Nanobody variants against an L-rhamnose mutarotase

The target is an L-rhamnose mutarotase from the Terrabacteria group, an enzyme that interconverts the alpha and beta forms of the sugar L-rhamnose.

Target sequence, possibly a single domain of the protein: MKIGLHTRLKPGAEERYEEYHRAVWPEVLEGIRRVGISKYVIFRDGLDLFHFIECDDYDHAIAELARSPLNQKWEAEMAPMTTVAHDFSGKGSDRMSLIFEL

Starting nanobody (VHH) sequence: EVQLLESGGGEVQPGGSLRLSCAASGFTINKYSVSWYRQAPGKQREWVSTISIYGTTLYAESVKGRFTISRDNAKNTLYLQMSSLRAEDTAVYYCARYQFIITRGSAREYTVWGQGTLVTVKP

Computed backbone of the complex, before any changes:
Amino acid sequence: MKIGLHTRLKPGAEERYEEYHRAVWPEVLEGIRRVGISKYVIFRDGLDLFHFIECDDYDHAIAELARSPLNQKWEAEMAPMTTVAHDFSGKGSDRMSLIFEL
Amino acid sequence: EVQLLESGGGEVQPGGSLRLSCAASGFTINKYSVSWYRQAPGKQREWVSTISIYGTTLYAESVKGRFTISRDNAKNTLYLQMSSLRAEDTAVYYCARYQFIITRGSAREYTVWGQGTLVTVKP
Repeated sequence: MKIGLHTRLKPGAEERYEEYHRAVWPEVLEGIRRVGISKYVIFRDGLDLFHFIECDDYDHAIAELARSPLNQKWEAEMAPMTTVAHDFSGKGSDRMSLIFEL
Repeated sequence: EVQLLESGGGEVQPGGSLRLSCAASGFTINKYSVSWYRQAPGKQREWVSTISIYGTTLYAESVKGRFTISRDNAKNTLYLQMSSLRAEDTAVYYCARYQFIITRGSAREYTVWGQGTLVTVKP
């Protein structure tokens, strides 16, 4: 599956957000791989963040991450920097439509 | 010129304590996430603990409550205080600096490793 997400930063959070993502906690990275995410790319344009995710079962991956204490701790550090956060509830409020694939 | 040098390893009895140090040179330690890993004989290297840029500490489940990671920014040094040591803690301990190197259109993982310090917990 290919998943696109749209999230958004607070003004002034850009540098701090990028600093966190240059040194993602090793156990968080292993948690992402363990739930079946094979690719995860984040693009930033101004305050807008665009996530590209490739995985076998996104609903399963998100449910597992939502229960992970390490993912919860990571997301608590991200939350002060965002106005629109990654949605782990399964409601898909951050999901973009896939409209083309080559 | 980016270097990590571990020290403070040695032999210790079960239940004992050791403090490991990792002197960093060529970079400022609080500008990166820095970690401890360990490798026991015949096993893969495993993650032990991380201190993040902003001071958040993380621990492997096997060491929670027994090990404490810290840093001294004035000395540019990472520490691992180990207590209640067990035979299964016997390993070579490494400090590491992890980062992505990002260029336009690409990213790669990059880790700088120290040479390691041996911790032996007697049977």

The site is mostly helical. It draws on target residues from R16 to R33, with V24 and W25 in a loop, and on the helical L70, K73 and E77, so hydrophobic side chains lie among charged ones. The nanobody meets it with all three binding loops, CDR1, CDR2 and CDR3, and part of its framework. Numbering runs sequentially along each chain and follows no antibody scheme.

All structures and binding effects here are computed, and none has been tested experimentally. Each step edits the template, the best design so far, and is compared with it. The starting nanobody is the first template, and only improvements are carried forward.

Step 1 is Y54W, in CDR2, and the modelled interaction gets weaker. The binder's Y54 rests against target R16 and Y20 and hydrogen-bonds to E19. With tryptophan, the model cannot place the nanobody reliably, so there are no new contacts to read. The double ring may be too large for this spot.

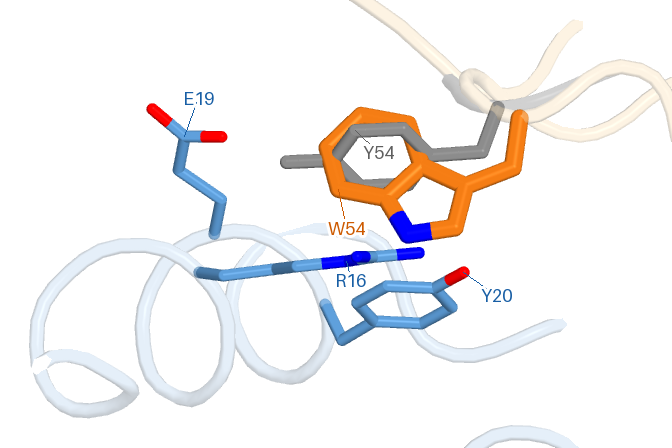
Y54W beside target R16, E19 and Y20, with the old side chain in gray, the new one in orange and the target's residues in blue. These views use one predicted model apiece and draw its polar contacts as dashes; the text follows the consensus of the predictions, so the two can differ.

Step 2, L58E in CDR2, is predicted to be damaging. The leucine lies against target W25, L70 and K73, while the glutamate variant has no dependable binding arrangement. Although K73 is positively charged, a carboxylate probably pays too much for shedding water beside W25 and L70.

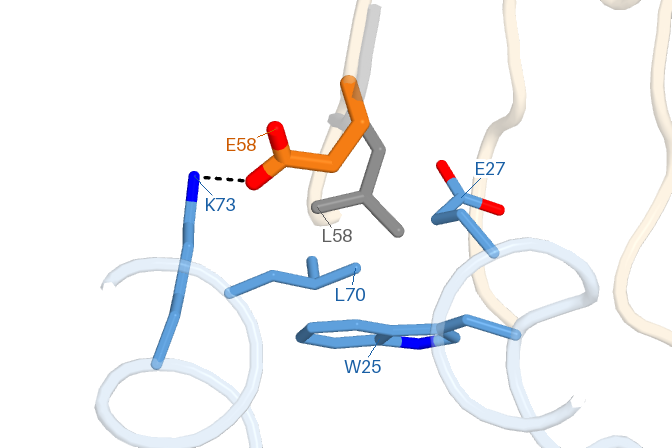
L58E with target W25, E27, L70 and K73.

Step 3 makes L58F, and the variant is predicted to bind more weakly. Phenylalanine keeps the hydrophobic character that target W25 and L70 seem to suit, yet the complex becomes uncertain. This suggests that size and shape matter too, since a rigid ring needs more room than leucine.

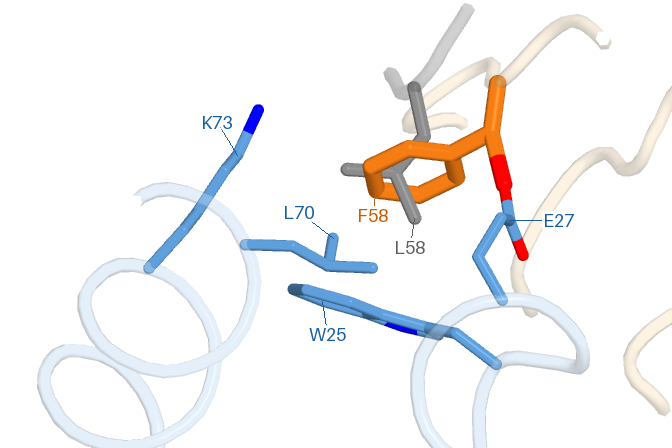
L58F among target W25, E27, L70 and K73.

Step 4, Y98V in CDR3, is predicted to be tolerated, with no clear gain, so the template keeps Y98. The tyrosine leans on target L29, whereas valine only grazes R22, A23 and P26. Meanwhile the binder's S33 settles against target A23, which may offset the loss.

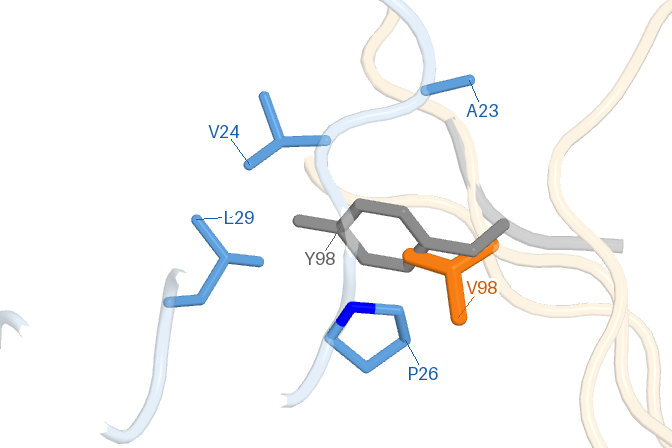
Y98V near target A23, V24, P26 and L29.

Step 5 is F100Y, in CDR3, and the nanobody is less likely to bind, by the model. The binder's F100 forms a backbone-to-backbone hydrogen bond with target R22. Tyrosine could in principle do the same, but no trustworthy complex emerges. The contacts do not explain why the added hydroxyl hurts.

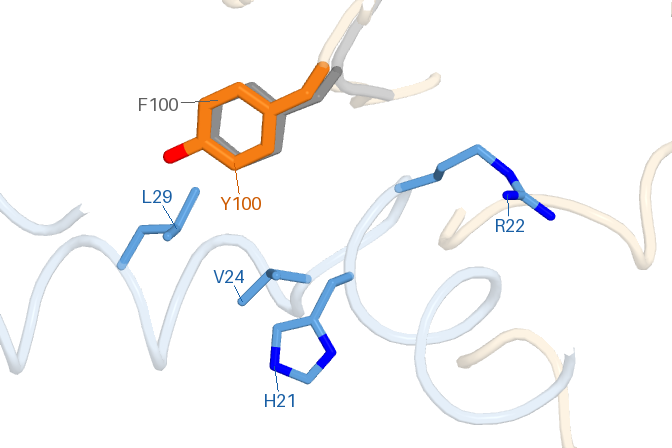
F100Y with target H21, R22, V24 and L29.

In step 6, L58R weakens the modelled interaction. Leucine's fit against target W25, L70 and K73 gives way to an uncertain placement. Repulsion from K73 is possible, but both charges have now fared badly, so losing a compact hydrophobic side chain is the simpler explanation.

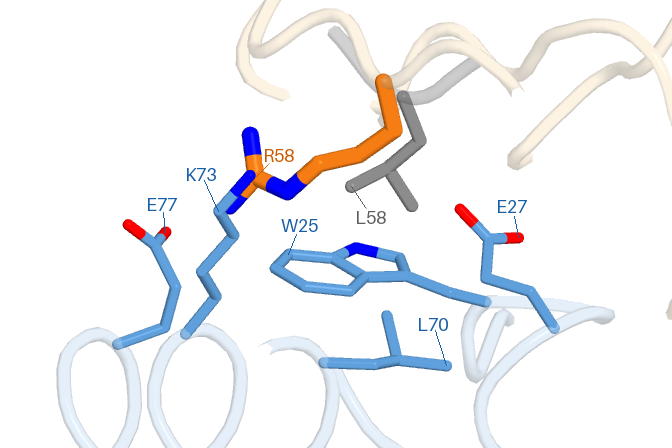
L58R beside target W25, E27, L70, K73 and E77.

Step 7, Y54F, leaves predicted binding about the same, and Y54 stays. Phenylalanine keeps the contacts with target R16 and Y20 and still touches E19, though it cannot hydrogen-bond to it. Removing only the hydroxyl is a clean comparison, and it suggests that the ring supplies most of this position's value.

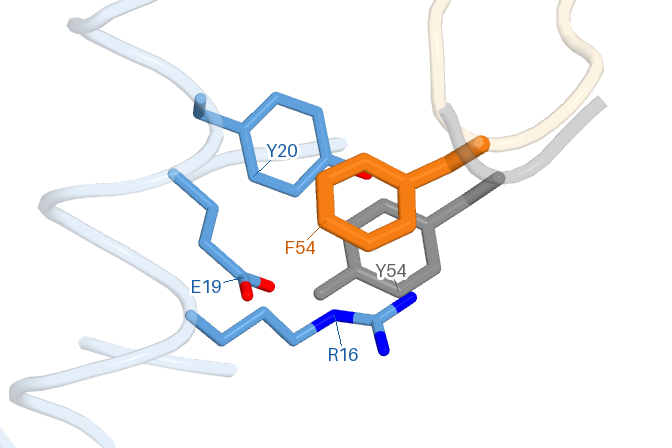
Y54F with target R16, E19 and Y20.

Step 8 makes Y54E, which is predicted to bind more weakly. The ring that met target R16 and Y20 is gone, and the model cannot settle on a complex. Glutamate might have paired with R16, but it offers little flat surface and may be repelled by target E19.

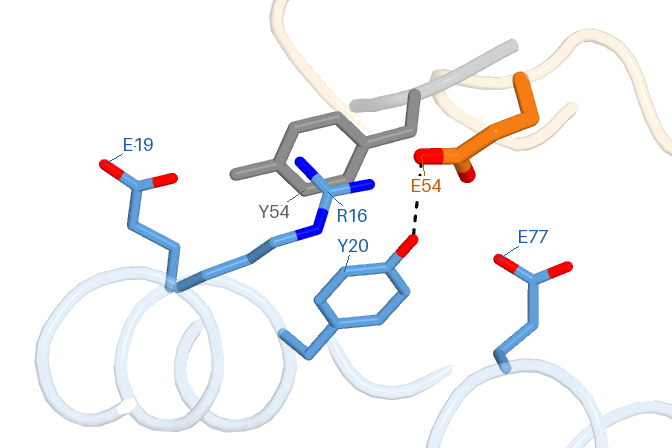
Y54E near target R16, E19, Y20 and E77.

With L58I in step 9, the modelled interaction is essentially unchanged, and the template keeps leucine. Isoleucine reaches the same target residues, W25, L70 and K73, while the binder's S33 and Y98 gain contact with target A23. The patch appears to accept different branching when size and hydrophobicity are preserved.

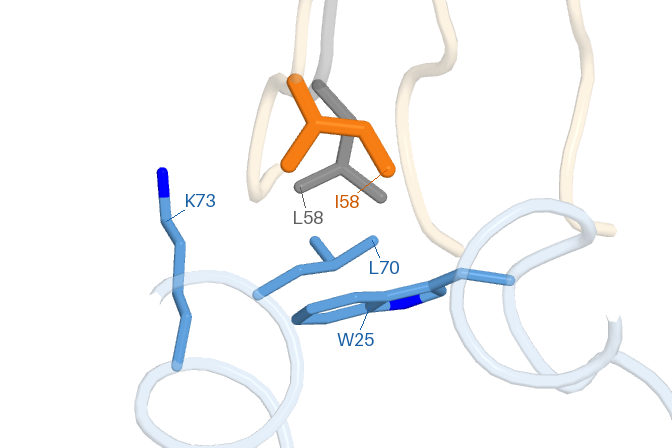
L58I with target W25, L70 and K73.

Step 10, L58W, is predicted to be damaging. Where leucine nestles against target W25, L70 and K73, tryptophan leaves the nanobody's position in doubt. Together with L58F, this suggests that aromatic bulk fits poorly here.

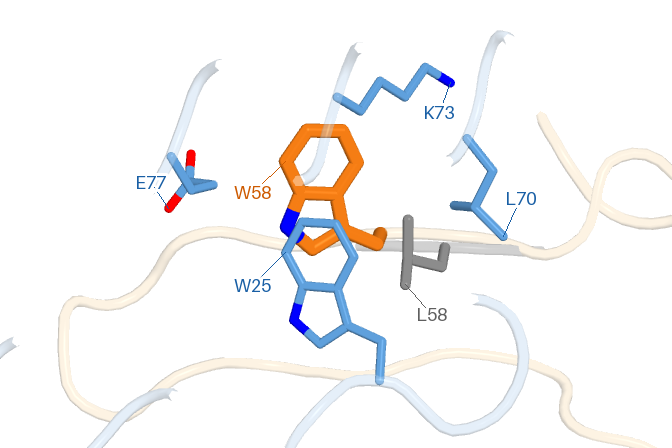
L58W among target W25, L70, K73 and E77.

Step 11 is S52L, in CDR2, and binding becomes less likely, by the model. The small serine sits against target W25, and the leucine variant cannot be placed with confidence. A hydrophobic group often pairs well with tryptophan, but there may be no room for one here.

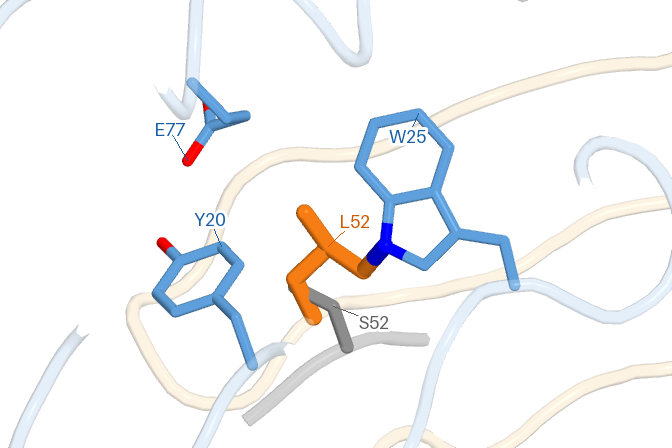
S52L beside target Y20, W25 and E77.

Step 12 makes F100I, which is predicted to bind more tightly and becomes the template. The backbone hydrogen bond with target R22 is present before and after, so the contacts leave the gain unexplained. One possibility is that isoleucine, which branches at its beta carbon, favors an extended backbone suited to that bond.

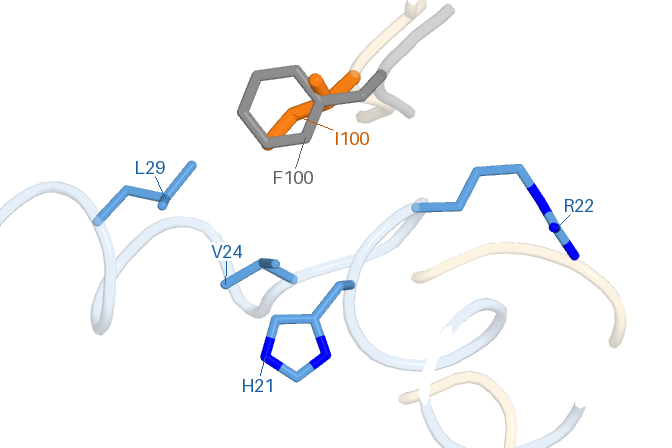
F100I with target H21, R22, V24 and L29.

Step 13 combines Y54K and I100A, and the modelled interaction gets much weaker. No reliable complex remains. Lysine replaces the ring against target R16 and Y20 with a flexible, charged chain, while alanine removes most of the side chain from the residue that bonds to target R22. Either could hurt, and their shares cannot be separated.

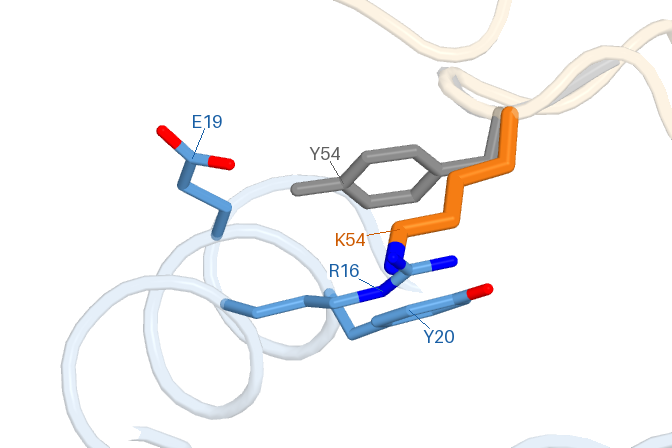
Y54K, with the variant laid onto the earlier design's pose, beside target R16, E19 and Y20.

In step 14, S52V is predicted to weaken binding. Serine's contact with target W25 again gives way to an unresolved complex. Valine is only modestly larger than serine, which supports the idea that space here is tight.

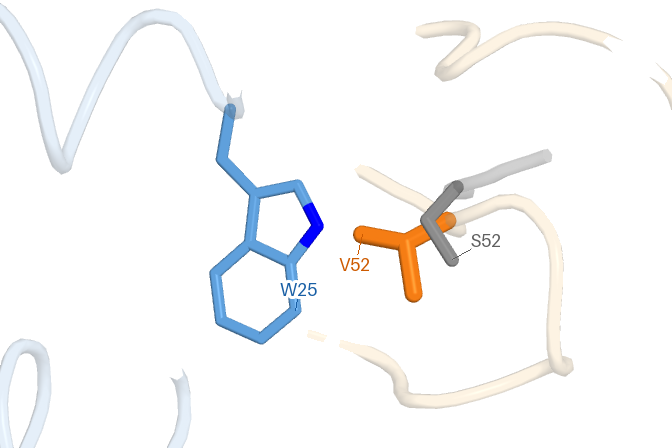
S52V next to target W25.

In step 15, S52G strengthens the modelled interaction and joins the template. Glycine only brushes target W25, and the binder's T56 loses its close packing with target E77, so a gain can come with less contact. Given the leucine and valine results, removing the side chain may relieve crowding or let CDR2 bend more comfortably.

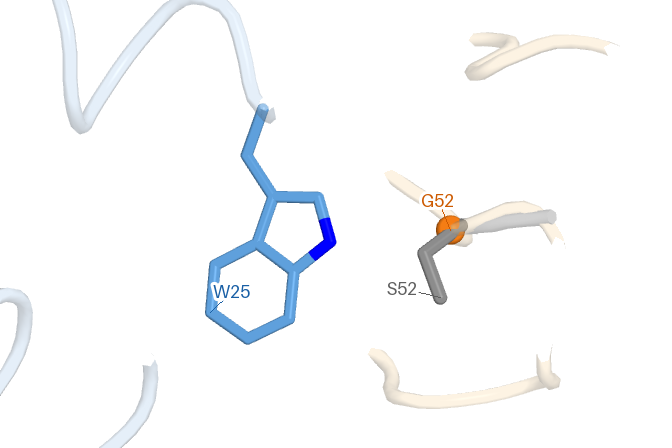
S52G next to target W25.

Step 16, S33T in CDR1, is predicted to be advantageous and is carried forward. Threonine keeps serine's hydrogen bond to the backbone of target A23. Elsewhere, the binder's I53 now meets target A23, and its Y98 meets target V24. The added methyl group may help seat the neighboring loops while leaving a hydroxyl available for bonding.

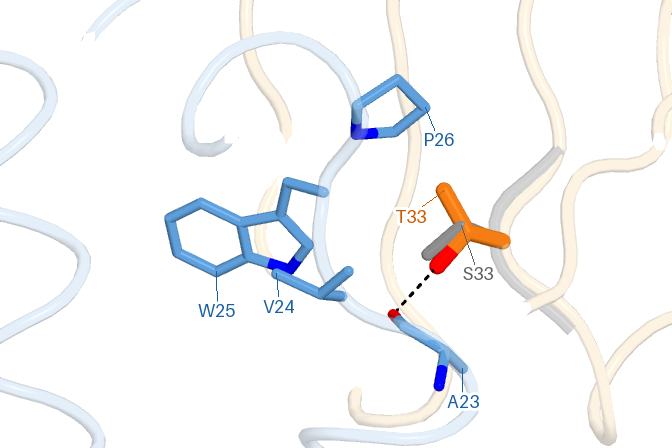
S33T with target A23, V24, W25 and P26.

Step 17 pairs Y98F with G105N, both in CDR3, and the variant is predicted to bind more tightly, making it the template. The binder's Y98 by now touches target V24, P26 and L29, and F98 retains P26 and L29. The binder's T33 also gains contact with target W25, and its E109 with L29. Position 105 has no lasting target contact as either residue. A less polar ring plausibly suits proline and leucine, but N105 could influence the loop's shape, so neither edit can take the credit alone.

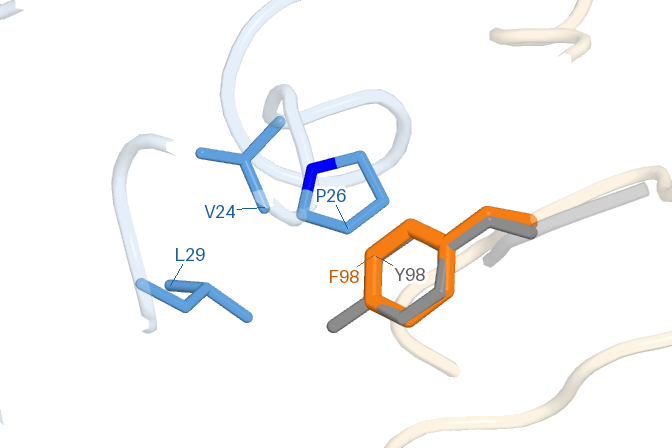
Y98F near target V24, P26 and L29.

Step 18 applies F98Y and I100F, and the modelled interaction gets weaker, so neither is kept. Position 98 touches target P26 and L29 either way. Position 100 keeps its backbone bond and contact with target R22, but trades V24 for L29. The binder's I102 gains contact with R22, while its E109 loses contact with L29. The larger F100 may displace E109 there. The outcome agrees with step 12, although this pair isolates neither edit.

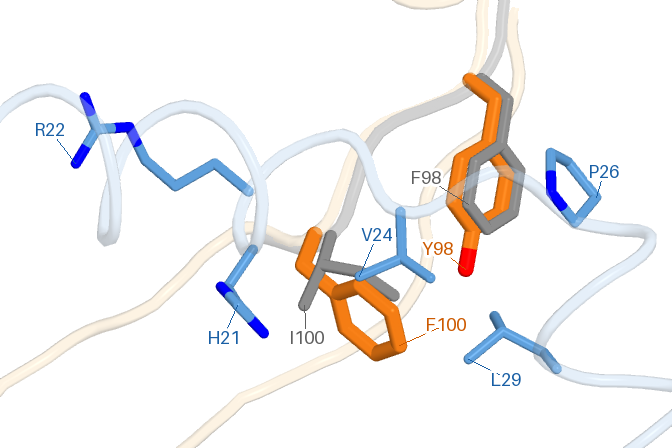
I100F and F98Y with target H21, R22, V24, P26 and L29.

Step 19, I102T in CDR3, makes no clear difference to predicted binding, and I102 stays. Isoleucine only skims target R22, and threonine makes no persistent contact. This position seems to lie at the edge of the interface, where a polar replacement costs little.

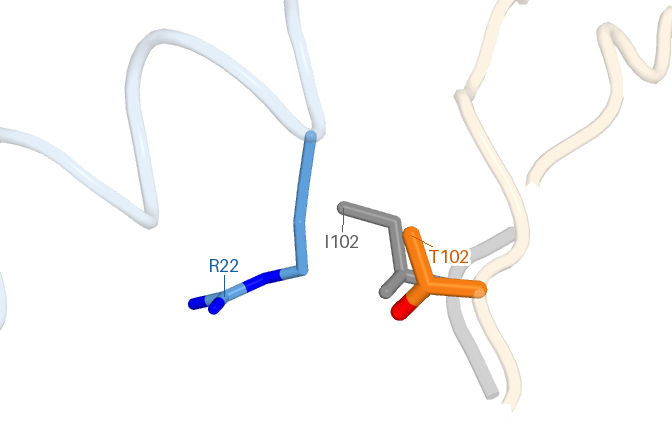
I102T beside target R22.

The best design overall is the template from step 17, carrying S33T, S52G, Y98F, F100I and G105N. It is predicted to bind far more tightly than the starting nanobody, and its interface is modelled with confidence.

Final sequence: EVQLLESGGGEVQPGGSLRLSCAASGFTINKYTVSWYRQAPGKQREWVSTIGIYGTTLYAESVKGRFTISRDNAKNTLYLQMSSLRAEDTAVYYCARFQIIITRNSAREYTVWGQGTLVTVKP

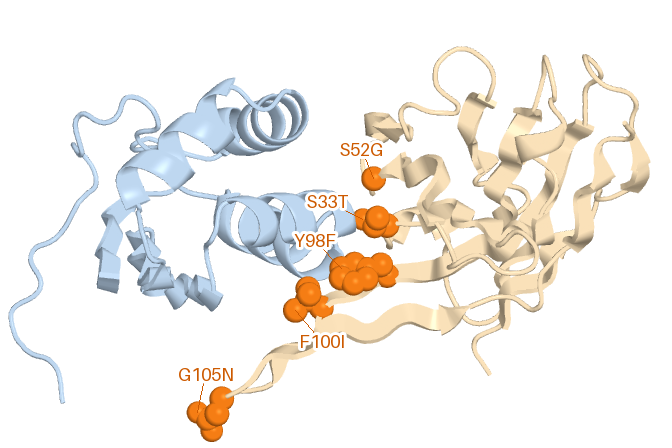
The whole final complex, with the target in pale blue, the binder in pale orange and the side chains that differ from the start as orange spheres.

The predictions favor a binder that meets this site with closely sized hydrophobic side chains and hydrogen-bonds to its backbone. In CDR2, that means tyrosine or phenylalanine at 54 against target R16 and Y20, leucine or isoleucine at 58 against W25 and L70, and glycine at 52 beside W25. In CDR1, threonine is favored at 33, bonding to the backbone of target A23. In CDR3, isoleucine is preferred at 100, where it bonds to the backbone of target R22 and touches V24. Phenylalanine at 98 covers target P26 and L29, though its gain is seen only together with N105, and valine is tolerated there in the starting design.

Polar contacts complete the modelled interface: the binder's W47 and T50 hydrogen-bond to target E27, its T56 hydrogen-bonds to E77, and its E109 forms a salt bridge with R33. These positions are never varied, so their preferences are unknown. Among the positions explored, the predictions argue against tryptophan or glutamate at 54, charged or aromatic residues at 58, anything bulkier than serine at 52, and aromatic rings at 100.